# Side-chain swaps in a nanobody against an Achromobacter diphosphohydrolase domain

This site posed a mixed chemical problem: aromatic and aliphatic side chains lay among acidic and basic ones, so a binder had to cover nonpolar surface without leaving buried polar groups unpaired. The target was a dATP/dGTP diphosphohydrolase N-terminal domain-containing protein from Achromobacter, and the binder was a 115-residue nanobody. All structures and outcomes came from computer prediction rather than laboratory measurement.

Target sequence: MTDQLRDQSQPTPTPAPAISPELTPATLGILIEVGYGCAKDRADWGAPGTNDRHGTRYYAELISRQLAPLVNPQPGDTRERDRLLQIARHAIEAVEALDARQANGVN

Starting nanobody: QLQLVESGGGLVQAGGSMRLSCAASRNIEGLVMGWHRQAPGKQRELVAKIDSRITNYADSVKGRFTISRDNTKNTVYLQMNSLKVEDTAVYYCAALDLDYGKTYWGQGTQVTVSS

Computed backbone of the complex, before any changes:
């Protein structure tokens, strides 16, 4: 308990850096995979919101199409991971479209 | 699982017009359809796209090019007017299958605009 061989009178310590939530390698890997999917969508079909007049409803419909087989799976459906990644991709694109519309002077 | 075949390309003089067609192997209703182009030494770029009711165009072709579709013939068209030498490229038809999240590409058709 006195293993440091010093008294407790010490200078004010430098405040510890704020602890940030840890972004695990597993989560980061998935985010990168989804990000590449968004990049491919942008390369193939243009940026969400700037050249695309689709509203949030459009992206919600795309997500819903992938959700239905997850809720009521058919025997032999092996696309669970792909569907979840598509849902994530479309959610990101929906937010990008929202942000682009607001940046372009929408109320 | 979707095959796209472009036609209608060729040689045309600047200021002229040309219409490209893209025949799909199945019903295109509900798909996002589009045209891309790639000039020599340049990246492929989206030229025009169409879904249910919305069309969108690259700024470089707006007012000169018109995309349209005929769902009864499973065909999408690109009408190109007031062609410029800069429009010279291989033009590719593309389709987005919203259920699989996959883009299908045609083989391309050459458009050459001579001055």
């Amino acid at each position: 308990m006195t293993d440091q061989l010093r008294d407790q009178s010490q200078p004010t310590p430098t405040p510890a850096p704020a602890i940030s939530p840890e972004l695990t390698p597993a989560t980061l890997g998935i985010l990168i995979e989804v990000g590449y999917g968004c990049a491919k969508d942008r390369a193939d079909w243009g940026a969400p919101g700037t050249n695309d007049r689709h509203g949030t409803r459009y992206y919600a419909e795309l997500i819903s199409r992938q959700l239905a087989p997850l809720v009521n799976p058919q025997p032999g459906d092996t696309r669970e991971r792909d569907r979840l990644l598509q849902i994530a991709r479309h959610a990101i694109e929906a937010v990008e479209a929202l942000d682009a519309r607001q940046a372009n002077g929408v109320n | 699982q979707l095959q796209l075949v472009e036609s209608g390309g060729g040689l045309v003089q600047a200021g002229g017009s040309m219409r490209l067609s893209c025949a799909a192997s199945r019903n295109i209703e509900g798909l996002v359809m589009g045209w891309h182009r790639q000039a020599p030494g340049k990246q492929r770029e989206l030229v025009a796209k169409i879904d249910s009711r919305i069309t969108n165009y690259a700024d470089s072709v707006k007012g000169r090019f018109t995309i349209s579709r005929d769902n009864t013939k499973n065909t999408v068209y690109l009408q190109m007017n007031s062609l410029k030498v800069e429009d010279t490229a291989v033009y590719y038809c593309a389709a987005l299958d919203l259920d699989y999240g996959k883009t299908y590409w045609g083989q391309g058709t050459q458009v050459t605009v001579s001055s």

Numbering is sequential along each chain, not an antibody scheme, and residues are the nanobody's unless assigned to the target. Initially, Val32, Leu46, Lys49, Ala94, Leu96 and Thr103 surrounded target Trp45, while His36 and Trp105 met target Asp44. Each mutant was built from and compared with the reference, the best design so far.

## Mutant 1

Swapping Gly34 to Gln, Leu96 to Val and Leu98 to Phe lowered predicted affinity sharply. In the reference, CDR1 Gly34 grazed target Trp45, CDR3 Leu96 lay against that ring, and Leu98 met target Leu62 and Arg65. The mutant could not be placed reliably, so no new contacts could be assessed.

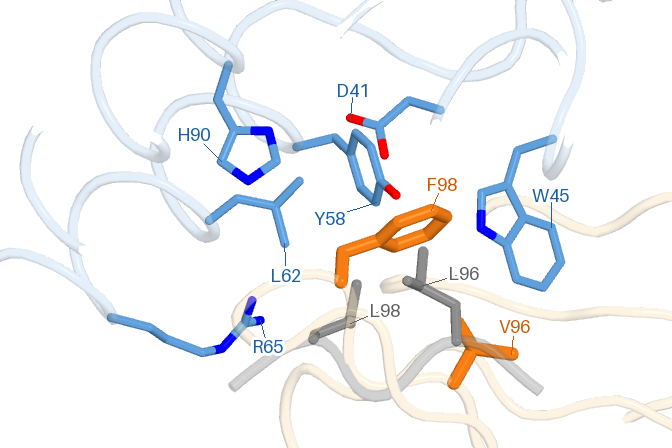
Leu98 to Phe and Leu96 to Val near target Trp45 and Leu62, with old side chains gray, new ones orange and target residues blue. In every panel, a dashed line is a polar contact in that particular model; only those that persist from model to model count as bonds in the text.

## Mutant 2

With Met33 to Leu, Leu98 to Trp and Thr103 to Met, the design ranked far lower and had no dependable bound arrangement. Met33 had been marginal, but CDR3 Thr103 had hydrogen-bonded to target Asp44 and Trp45. Losing its hydroxyl or adding bulk at position 98 may have been responsible.

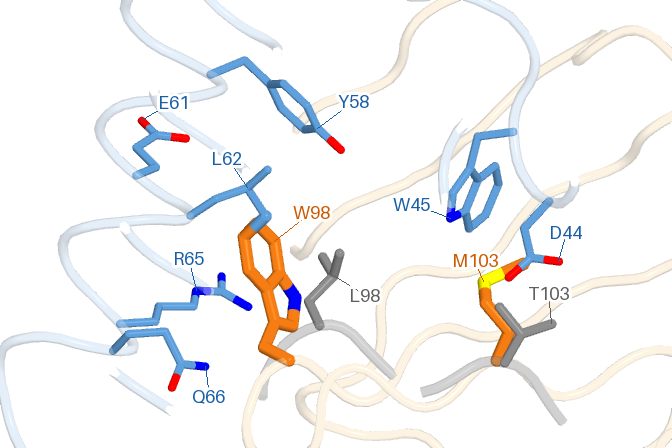
Leu98 to Trp and Thr103 to Met near target Asp44, Trp45 and Leu62.

## Mutant 3

Asp51 to Leu, Asp99 to Asn and Thr103 to Val were together predicted to be severely damaging. CDR2 Asp51 had skimmed target His54, and the backbone of CDR3 Asp99 had hydrogen-bonded to target Gln66 and Arg79. No convincing complex emerged, possibly because the swaps removed negative charge and the Thr103 hydroxyl.

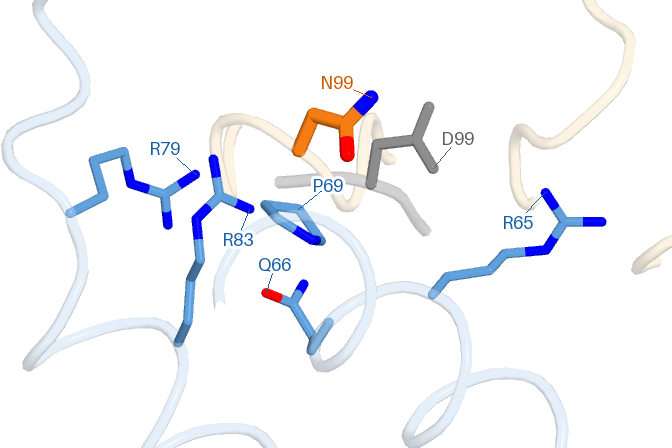
Asp99 to Asn near target Arg65, Gln66 and Arg79.

## Mutant 4

After Gly34 to Ile, Asn56 to Gln and Asp99 to Tyr, predicted affinity fell steeply. CDR2 Asn56 had hydrogen-bonded to the backbone of target Asn51. Every swap added bulk, suggesting crowding, but the mutant's placement was too uncertain to confirm it.

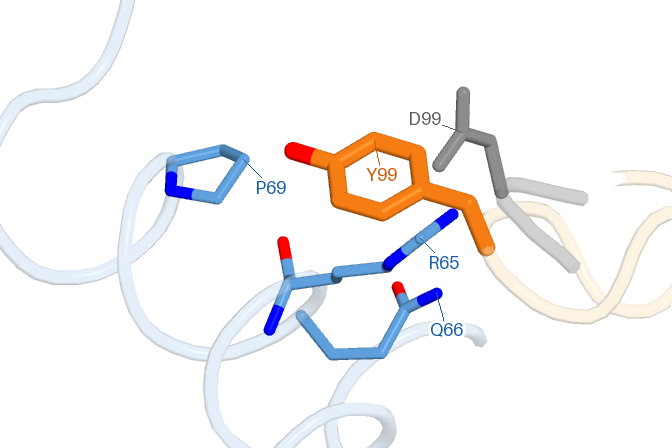
Asp99 to Tyr, overlaid on the reference pose, near target Arg65 and Gln66.

## Mutant 5

Gly34 to Gln alone ranked far lower. Position 34 had only brushed target Trp45, yet this swap sufficed to leave no credible complex. Glycine probably left room for the indole ring that a larger residue would fill.

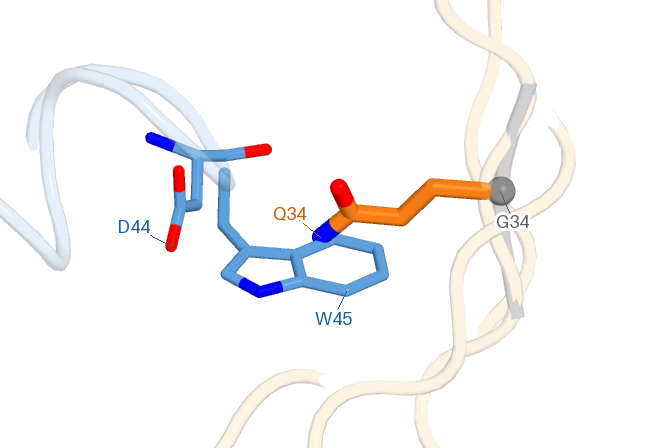
Gly34 to Gln, overlaid on the reference pose, beside target Asp44 and Trp45.

## Mutant 6

After Gly30 to Leu, Arg53 to Tyr and Ile54 to Glu, predicted affinity rose, and this mutant became the reference. In CDR2, the nanobody's Arg53 had lacked a stable partner, whereas Tyr53 lay against target Tyr58 and hydrogen-bonded to target Glu61. Glu54 turned glancing contacts into hydrogen bonds with target His54 and the backbone of target Arg53, despite the like charge of target Asp52 nearby. CDR1 Leu30 just reached target Arg65. The broader CDR2 contact plausibly helped, although no swap was isolated.

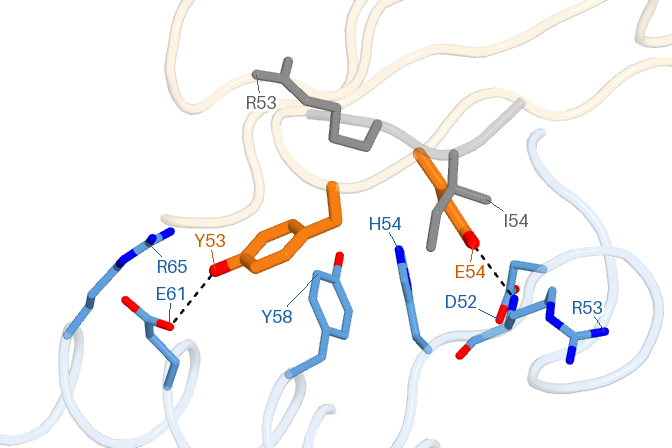
Ile54 to Glu and Arg53 to Tyr near target Arg53, His54, Tyr58 and Glu61.

## Mutant 7

Combining Met33 to Tyr, Asn56 to Ser and Leu98 to Tyr gave lower predicted affinity. Position 33 stayed peripheral, and the shorter Ser56 lost the hydrogen bond to target Asn51. Position 98 moved from target Leu62 and His90 to target Arg65 and Gln66. A new salt bridge between Glu29 and target Arg65 apparently did not compensate.

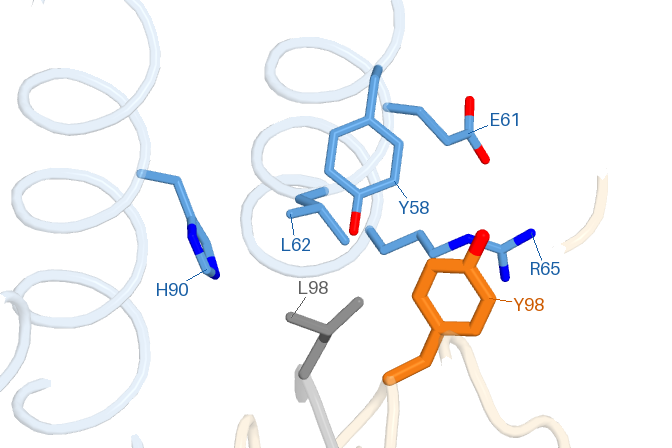
Leu98 to Tyr near target Leu62, Arg65 and His90.

## Mutant 8

The mutant carrying Asp51 to His, Asp99 to Ser and Thr103 to Leu ranked far lower. In the reference, Asp51 hydrogen-bonded to target His54, Asp99 formed salt bridges with target Arg79 and Arg83, and Thr103 hydrogen-bonded to target Trp45. Replacing these polar groups together may explain why no reliable binding geometry appeared.

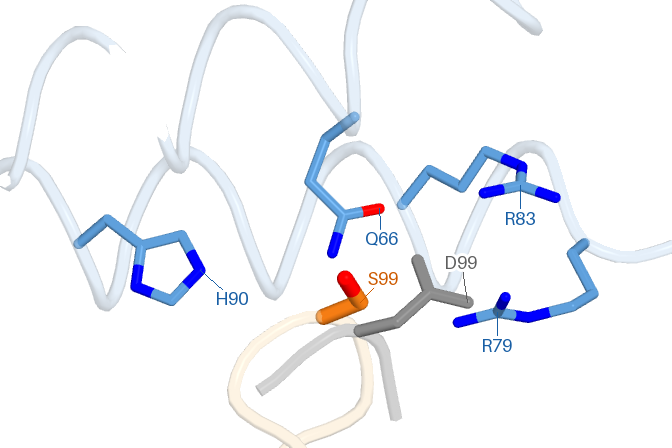
Asp99 to Ser, overlaid on the reference pose, near target Gln66, Arg79 and Arg83.

## Mutant 9

Leu30 to Ile, Tyr53 to Thr and Asn56 to Ile were jointly predicted to be damaging. Ile30 made no lasting contact, and Thr53 lost target Tyr58 and Glu61. Ile56 still touched target Asn51 and Asp52 but had no amide for hydrogen bonding. The cost of each loss could not be separated.

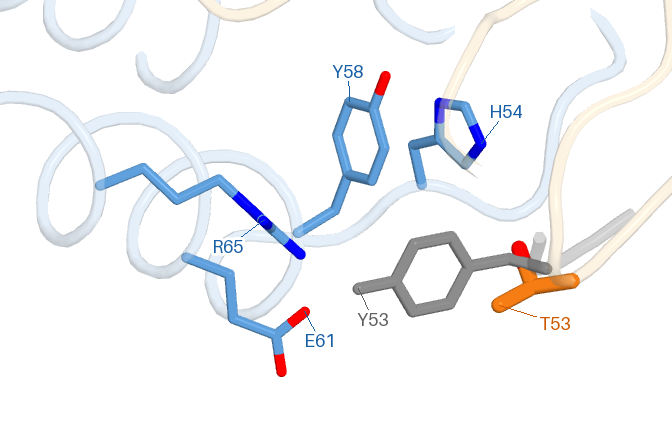
Tyr53 to Thr near target His54, Tyr58 and Glu61.

## Mutant 10

Leu98 to Gln was predicted to be advantageous and was carried forward into the reference. Glutamine kept leucine's packing against target Leu62 and His90, adding side-chain hydrogen bonds to target Tyr58 and Arg89 and backbone ones to target Arg89 and His90. Its methylenes and amide tip seemed to suit this partly polar patch. Elsewhere, Lys49 gained a hydrogen bond to target Asn51, and Asp99 paired with target Arg65 in place of target Arg79.

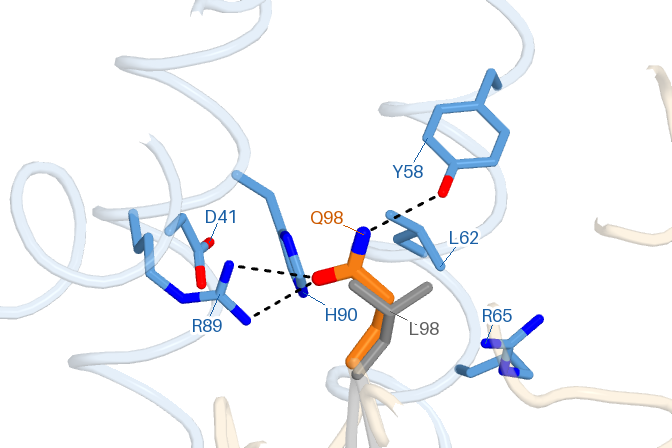
Leu98 to Gln near target Tyr58, Leu62, Arg89 and His90.

## Mutant 11

Asn56 to Tyr was predicted to be tolerated, ranking about level with the reference, and was not kept. Tyrosine replaced the bond to the backbone of target Asn51 with packing and another hydrogen bond to that residue. This perhaps offset the hydrogen bonds that Lys49 lost.

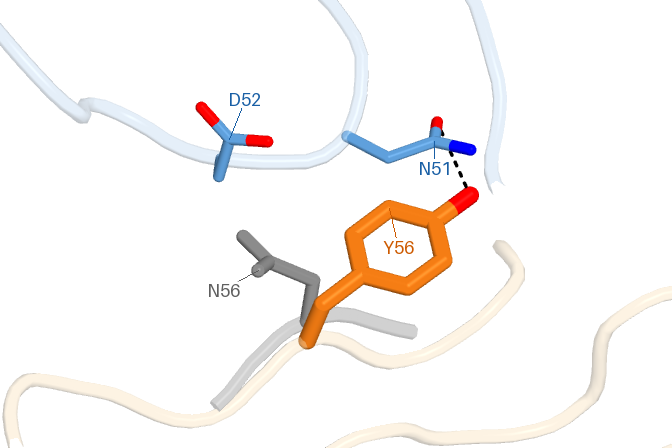
Asn56 to Tyr beside target Asn51 and Asp52.

## Mutant 12

With Lys49 to Thr, Tyr53 to Thr and Ala95 to Met, predicted affinity was much lower. CDR2 Lys49 had hydrogen-bonded to target Trp45 and Asn51 and formed a salt bridge with target Asp52. The short, neutral threonine kept only the packing against target Trp45. Thr53 disengaged, Met95 stayed marginal, and Gln98 lost its bonds to target Arg89. Removing the lysine was a plausible but unisolated cause.

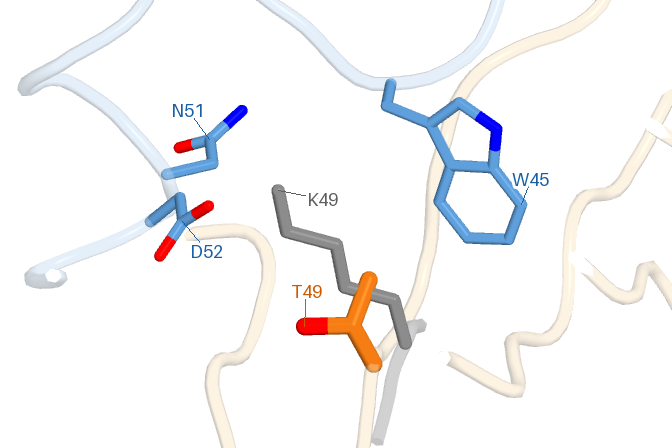
Lys49 to Thr near target Trp45, Asn51 and Asp52.

## Mutant 13

Tyr53 to Val left predicted affinity essentially unchanged, and the reference stood. Valine scarcely reached target Tyr58 and could not bond to target Glu61. Tyrosine's contacts therefore seemed dispensable, pointing to the accompanying swaps as likelier causes in mutants 9 and 12.

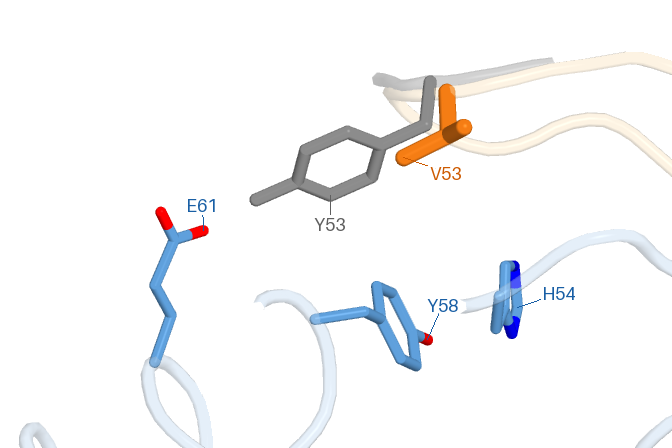
Tyr53 to Val near target Tyr58 and Glu61.

## Mutant 14

Swapping Asp99 to Ile made predicted affinity fall. The backbone bonds to target Gln66 and Arg79 survived, but nonpolar packing replaced the salt bridge with target Arg65, and Lys49 and Asn56 also lost polar contacts. A carboxylate probably matched this arginine-rich surface better.

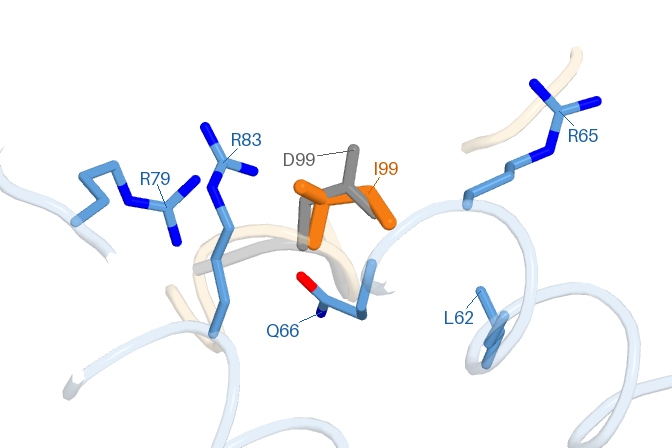
Asp99 to Ile near target Arg65, Gln66 and Arg79.

## Mutant 15

The Asp51 to Phe mutant ranked lower. The hydrogen bond to target His54 disappeared, and the new ring settled against target Tyr58 while Tyr53 lost its contacts. Since those had seemed dispensable, the lost bond at position 51, or that between Lys49 and target Asn51, was the likelier cost.

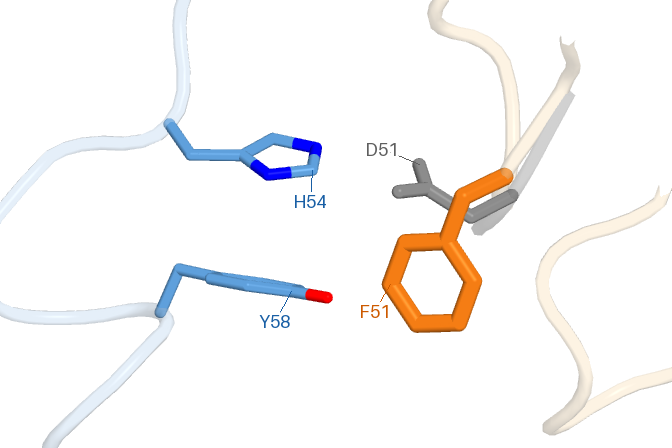
Asp51 to Phe beside target His54 and Tyr58.

## Mutant 16

On its own, Leu96 to Val was predicted to be highly damaging. Leucine had rested against target Trp45, and with valine the nanobody found no well-defined position. The shorter, beta-branched side chain may have failed to reach the ring, despite being similarly hydrophobic.

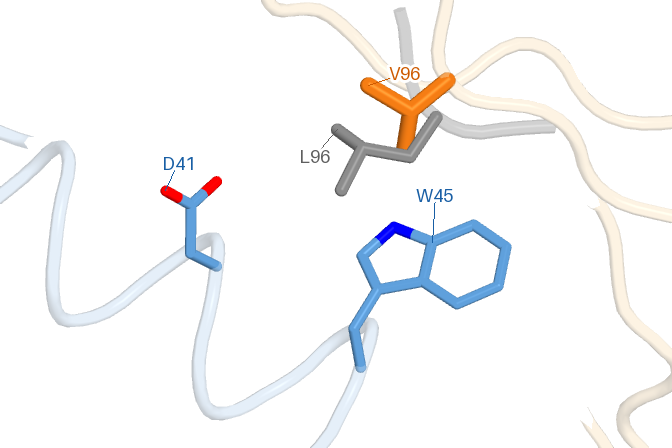
Leu96 to Val beside target Asp41 and Trp45.

## Mutant 17

Changing Gln98 to Thr caused a large fall in predicted affinity. Threonine still touched target Leu62 and now bonded to target Arg65 and Gln66, but it gave up target Tyr58, Arg89 and His90. Polarity without glutamine's reach appeared insufficient.

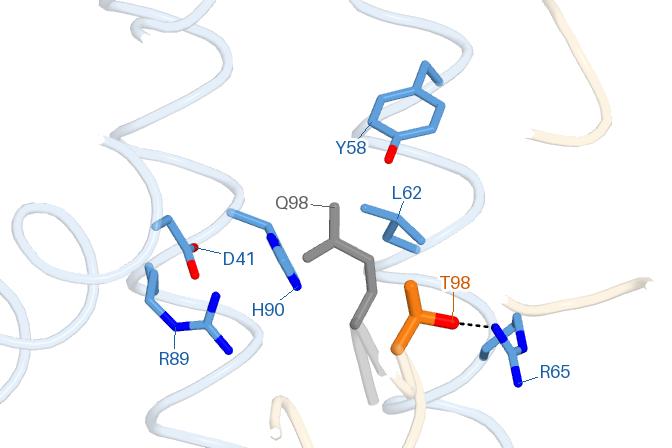
Gln98 to Thr near target Tyr58, Arg65 and Arg89.

## Mutant 18

Together, Glu54 to Gly, Leu96 to Phe and Gln98 to Leu ranked lower. Gly54 let go of the target loop from Asp52 to His54, and Leu98 lacked glutamine's bonds to target Tyr58 and Arg89. Phe96 retained target Trp45 and also reached target Asp41 and His90. Reversing the swap of mutant 10 probably contributed, leaving the other effects unresolved.

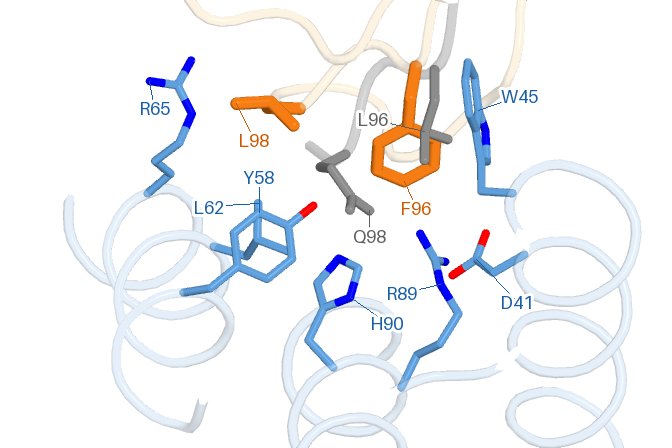
Gln98 to Leu and Leu96 to Phe near target Trp45, Leu62 and His90.

## Mutant 19

For Leu30 to Ile, Gly34 to Phe and Tyr53 to Asn, predicted affinity was far lower, and no trustworthy complex resulted. Leu30 had hardly met target Arg65, and Tyr53 had been replaceable by valine. Crowding of target Trp45 by Phe34 was thus the likeliest explanation, consistent with mutant 5.

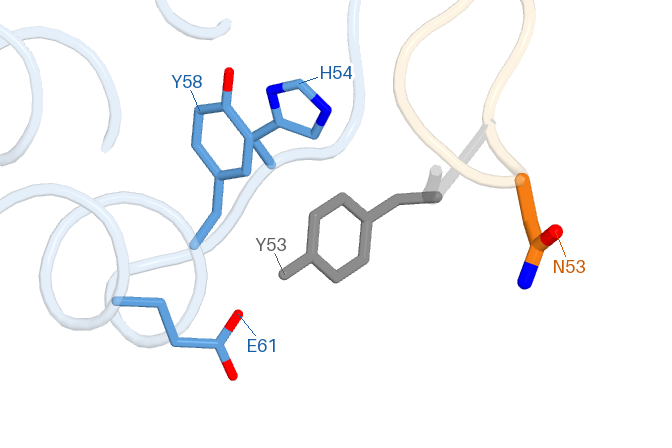
Tyr53 to Asn, overlaid on the reference pose, near target His54, Tyr58 and Glu61.

## The resulting design

Mutant 10 was the best overall, carrying Gly30 to Leu, Arg53 to Tyr, Ile54 to Glu and Leu98 to Gln. It ranked far higher than the start, although its interface was predicted with only moderate confidence.

Final nanobody: QLQLVESGGGLVQAGGSMRLSCAASRNIELLVMGWHRQAPGKQRELVAKIDSYETNYADSVKGRFTISRDNTKNTVYLQMNSLKVEDTAVYYCAALDQDYGKTYWGQGTQVTVSS

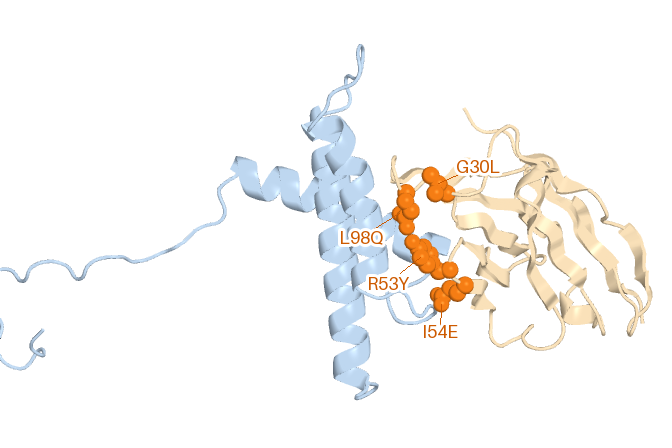
The final complex, with the target pale blue, the nanobody pale orange and side chains differing from the start as orange spheres.

## What this target wants from a binder

The predictions favored a close-fitting pocket around target Trp45, with glycine leaving space at 34 and leucine packing at 96. Lys49 and Thr103 added polar contacts there, although they were changed only alongside other residues. Beyond the pocket, the favored side chains were a long amide at 98 for target Tyr58 and Arg89, a carboxylate at 99 for the target's arginines, and aspartate at 51 for target His54. Glu54 was supported only in combination, while position 53 tolerated valine and position 56 tyrosine.

The predictions argued against added bulk at 34, shortening to a beta-branched residue at 96 or 98, and hydrophobic replacements for the aspartates at 51 and 99.